# Fitting a minibinder to the helical face of antitermination protein Q

This site on phage antitermination protein Q poses a problem of mixed chemistry. Its helices present aliphatic and aromatic side chains right beside amides, a histidine and carboxylates, so a binder has to cover nonpolar surface without stranding polar groups that water would otherwise satisfy. Every structure and outcome here is a computed prediction, with nothing measured at the bench.

The target sequence: MKLELTNEQHQWIDQWLQLWGAWCQTGKIDKAMINMIAKFMATVEPQAPSRPVCSDDDGLLIDAVIRHYLKNVDENAWKVIFAYYVCNSSEIRIASWQHAVSKPRLMKTRAGNQYKHPSISTIRREVKQIINAALFCLYQPLQNAFNDRENVRKIAKNSHNVLAFQ

The starting 66-residue minibinder: MSREQVKQNAENIKQFRKAIGASKPLSDEKLNSIVEGFTVGEEPPPPGSVDHAEALAILKEVLESD

The binder's first helix sets F16 among target L70, V73, A133, A134 and C137. Its second helix crosses target H68, Y69 and N72, and the following loop reaches target A64 and D148. Each variant is compared with the reference, the best design so far, and all mutations are in the binder.

## The two helices and their flanking loops

In the prediction, F16Q with V40D appears to compromise binding severely. The variant has no reliable placement on the target. Glutamine removes the ring from its nonpolar cluster, and aspartate puts a charge where valine lay against target A64. Either could be costly, and the starting design remains the reference.

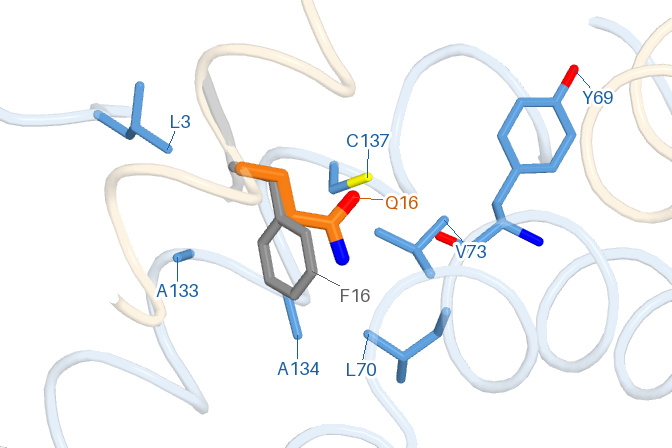
F16Q laid onto the earlier pose near target L70, V73, A133, A134 and C137, with the old side chain gray, the new one orange and target residues blue. The close-ups each come from a single predicted structure, whose polar contacts are dashed; the description keeps to bonds found in a majority of the models.

Next to be modeled is E43K, which appears to leave binding unaffected. Glutamate and lysine both only graze target V152, so the charge reversal probably falls too far out to matter. It is not kept.

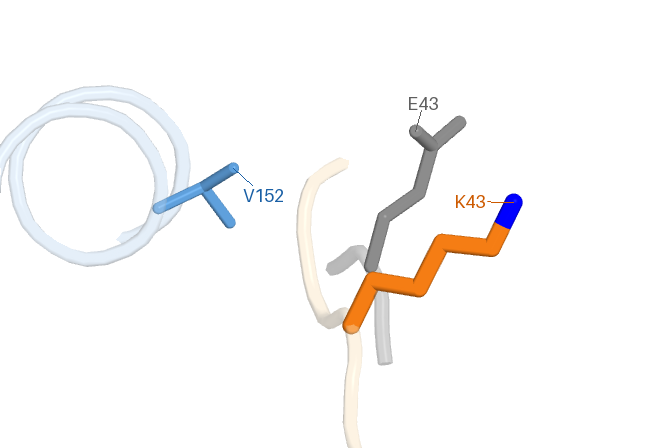
E43K beside target V152.

Carrying N9E, the design is predicted to bind more weakly than the reference. The asparagine lies against target Y69 and hydrogen-bonds to it, whereas the longer glutamate rests on target P141 instead, apparently a poor exchange.

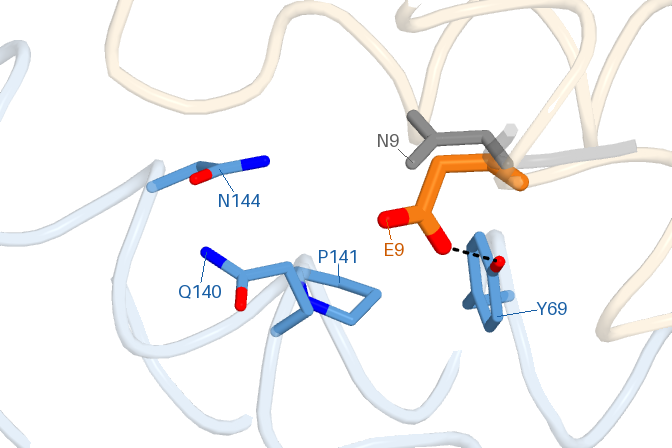
N9E with target Y69, Q140, P141 and N144.

With L26H, I34A and E43F together, the computed grip loosens sharply, and no dependable pose emerges. In the reference, binder L26 and I34 both cover target V73, with I34 also meeting target N72. Stripping that cover is a plausible cause, though the mutations cannot be separated.

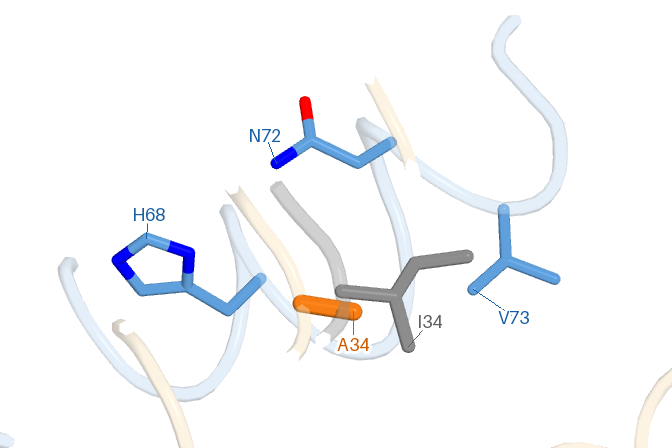
I34A facing target H68, N72 and V73.

By the calculation, N9D appears to compromise binding. Aspartate has nearly the shape of asparagine, yet it loses the hydrogen bond to target Y69 and hardly reaches that residue. Since both acids fare worse, this position seems to prefer the neutral amide, which can donate a hydrogen bond as well as accept one.

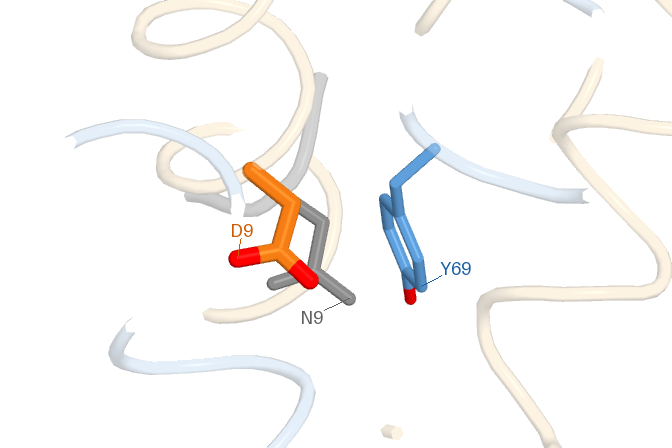
N9D beside target Y69.

## Along the target helix bearing H68 and N72

When V40I is modeled, it appears to enhance binding. Valine in this loop reaches only target A64, while isoleucine, larger by one carbon, also meets target L61, V65 and H68. Fuller packing against the helix probably explains the gain, and this variant becomes the reference.

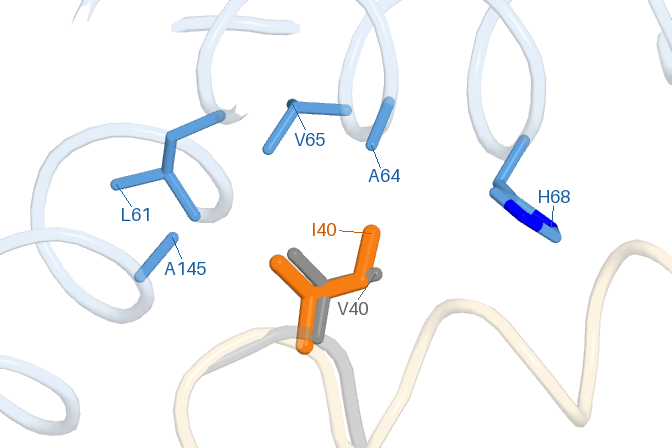
V40I among target L61, A64, V65, H68 and A145.

Carrying E36Q and F38W, the design is expected to be a much weaker binder than the reference. Binder position 36 skims target H68 before and after, while tryptophan keeps the phenylalanine's contact with target Y69 and adds a hydrogen bond. These contacts do not explain the loss.

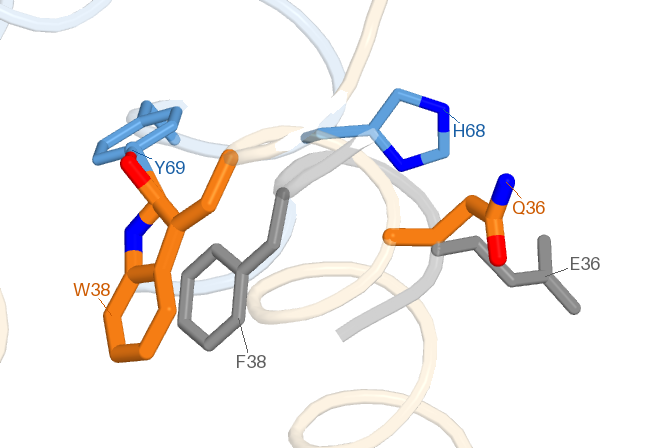
F38W and E36Q with target H68 and Y69.

The predicted grip of the N9L, Q15K and K30Y variant loosens greatly, leaving its pose uncertain. Leucine cannot make the hydrogen bond from binder N9 to target Y69, tyrosine brings a bulky ring where lysine lay along target N72, and position 15 gains a charge near target L3. Any of these might contribute.

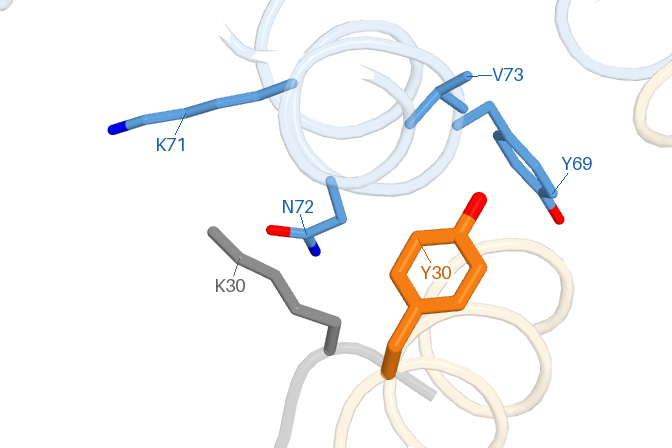
K30Y near target Y69, K71, N72 and V73.

In the model, K30Q with N32D appears to boost binding. Where lysine simply leaned on target N72, glutamine hydrogen-bonds to the backbone of target N72 and V73. Elsewhere, binder N12 picks up target F136 and binder F16 reaches target D74 and A77, while binder I13 and L26 leave target V73.

Binder position 32 has no consistent contact either way, so the glutamine is the more visible explanation, though it is not tested alone. Both mutations join V40I in the reference.

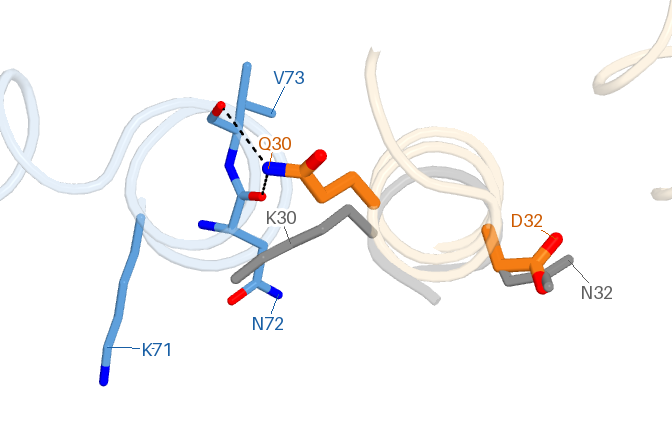
K30Q and N32D with target K71, N72 and V73.

The modeled change is now E36D, and it appears to impair binding. Both acids only brush target H68. Binder S33 gains hydrogen bonds to that histidine and binder L26 returns to target V73, while binder F16 loses target D74. This reshuffling offers no clear cause, and the glutamate stays.

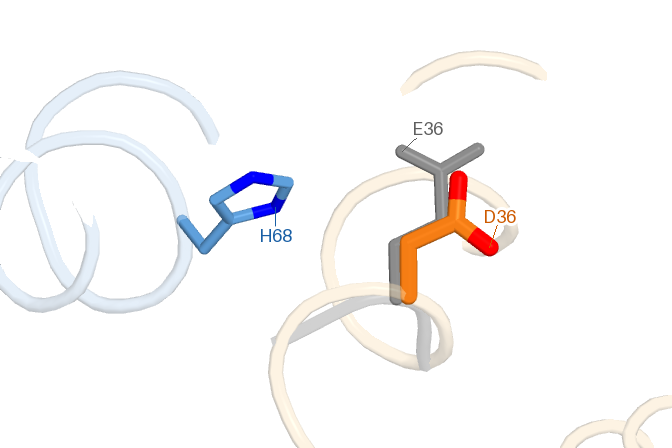
E36D beside target H68.

## Around target Y69 and out to D148

Carrying Q30K, E42Q and D51S, the design is predicted to bind far more weakly than the reference. Restoring lysine forfeits the backbone hydrogen bonds to target N72 and V73, and the contacts that shifted alongside them revert. Binder Q42 gains a hydrogen bond to target D148, and position 51 stays clear of the target. The reversion is a natural suspect, but D51S could also matter through the binder's own fold.

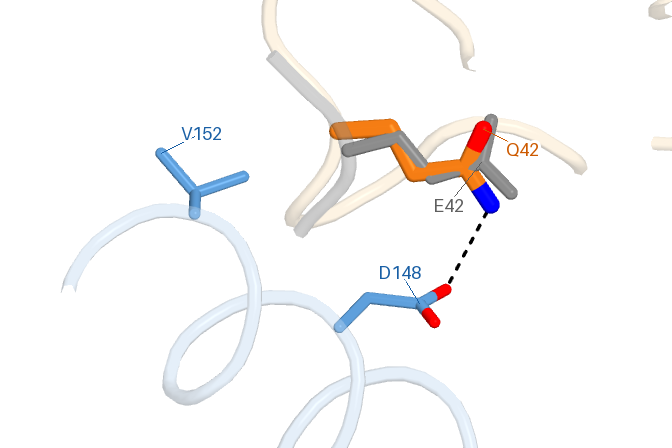
E42Q with target D148 and V152.

The computed grip of the N12M variant neither tightens nor loosens. Methionine trades the asparagine's contact with target F136 for target Y69, C137 and P141, while binder F16 withdraws from target D74 and A77. Gains and losses may cancel, and the reference is unchanged.

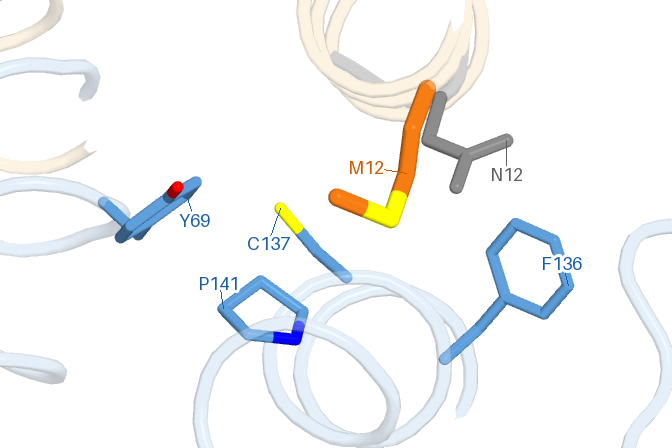
N12M among target Y69, F136, C137 and P141.

According to the prediction, combining I34Y, F38M and E42Q appears to boost binding. Tyrosine keeps the isoleucine's contact with target V73 and extends to target Y69, which the methionine at 38 now scarcely reaches. In effect, the aromatic partner of that target tyrosine moves one turn along the binder's helix.

In the loop, glutamine replaces a close approach between like charges with a hydrogen bond to target D148. That is sensible chemistry, but the same bond appeared in a much poorer variant, so credit belongs to the set. All three mutations enter the reference.

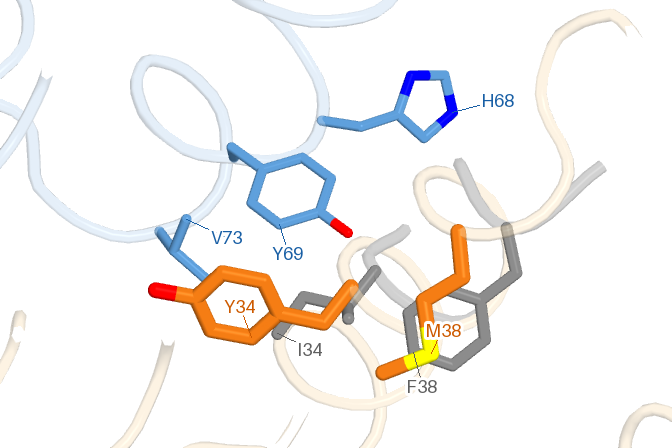
I34Y and F38M against target H68, Y69 and V73.

Modeled together, I40D and Q42L appear to leave binding unaffected. Aspartate abandons target A64, V65 and H68 for target A145 and D148, despite the latter's matching charge. Leucine stays against target D148 without the hydrogen bond. New contacts from binder M1, Q5 and N9 to target N144, Q140 and Y69, respectively, may compensate. The loop seems to have more than one workable arrangement, but the pair is not kept.

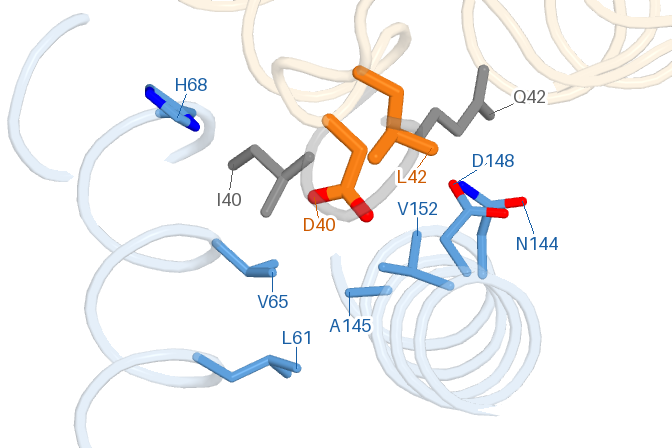
I40D and Q42L with target L61, V65, H68, A145 and D148.

## The end of the target helix, N72 to D74

With Q30E and S33R, the design is expected to be a far weaker binder than the reference. Glutamate lacks the amide's donor group, loses the hydrogen bond to the backbone of target V73 and only grazes target N72. Arginine still lies against target N72 but gives up the serine's hydrogen bonds to it and to the backbone of target H68. Dismantling this polar network is the likely cost.

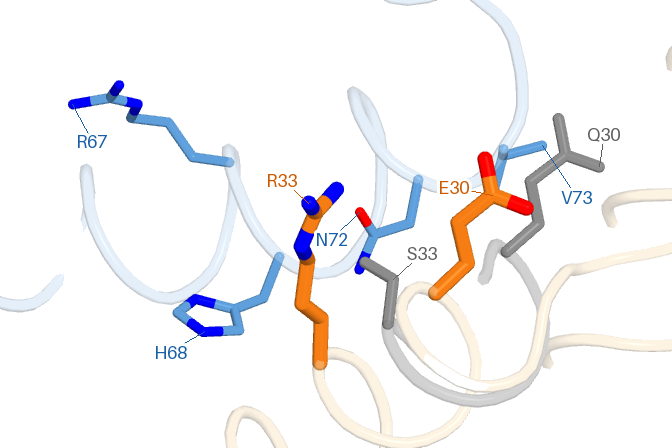
S33R and Q30E beside target R67, H68, N72 and V73.

The modeled grip of the I13Y and Q15R variant loosens drastically. Tyrosine leaves the isoleucine's place on target Y69 for target V73 and hydrogen-bonds to target D74, while position 15 stays on target L3. Binder R17 even gains a salt bridge to target D74. However, binder Q30 switches its backbone partner from target V73 to N72, binder S33 loses its bond to target H68, and binder A19 leaves target Q129. The larger side chains may unseat the helices, and neither is kept.

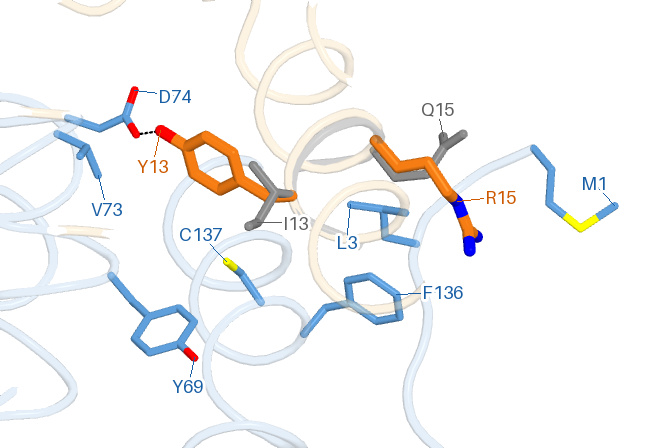
I13Y and Q15R with target L3, Y69, V73 and D74.

## The whole interface

The best design carries K30Q, N32D, I34Y, F38M, V40I and E42Q. It is predicted to bind far better than the start, with a confidently modeled interface.

Its sequence: MSREQVKQNAENIKQFRKAIGASKPLSDEQLDSYVEGMTIGQEPPPPGSVDHAEALAILKEVLESD

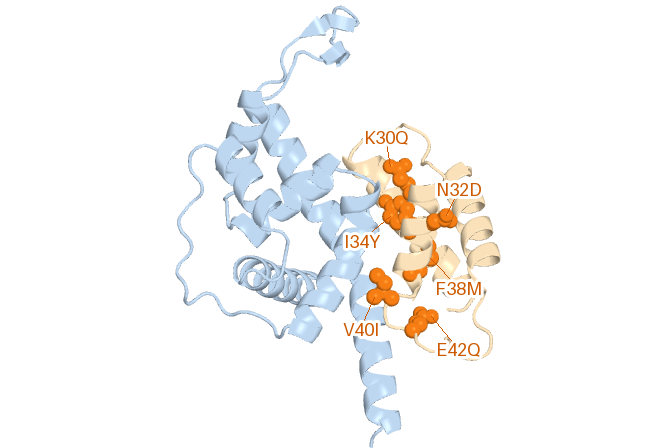
The final complex, with the target pale blue, the binder pale orange and side chains that differ from the start as orange spheres.

The predictions favor a nonpolar center, with binder F16 among target L70, A133, A134 and C137, binder I13 and I20 on target Y69 and I130, and binder Y34 spanning target Y69 and V73. At binder position 40, isoleucine improves on valine, the only gain traced to a single mutation, although aspartate is tolerated alongside Q42L.

Around that center, they favor neutral hydrogen-bonding groups: binder Q30 at the backbone of target V73, a small S33 beside target H68 and N72, and Q42 facing target D148. Binder E36 hydrogen-bonds to target H68 in the final model and is preferred over the shorter aspartate.

They disfavor acids at binder position 9. On the less direct evidence of combined mutations, they also disfavor making position 16 polar, shrinking 34, charging 30, or enlarging 13, 33 or 38. In these models, the target is best served by close nonpolar packing bordered by hydrogen bonds that leave the helices well seated.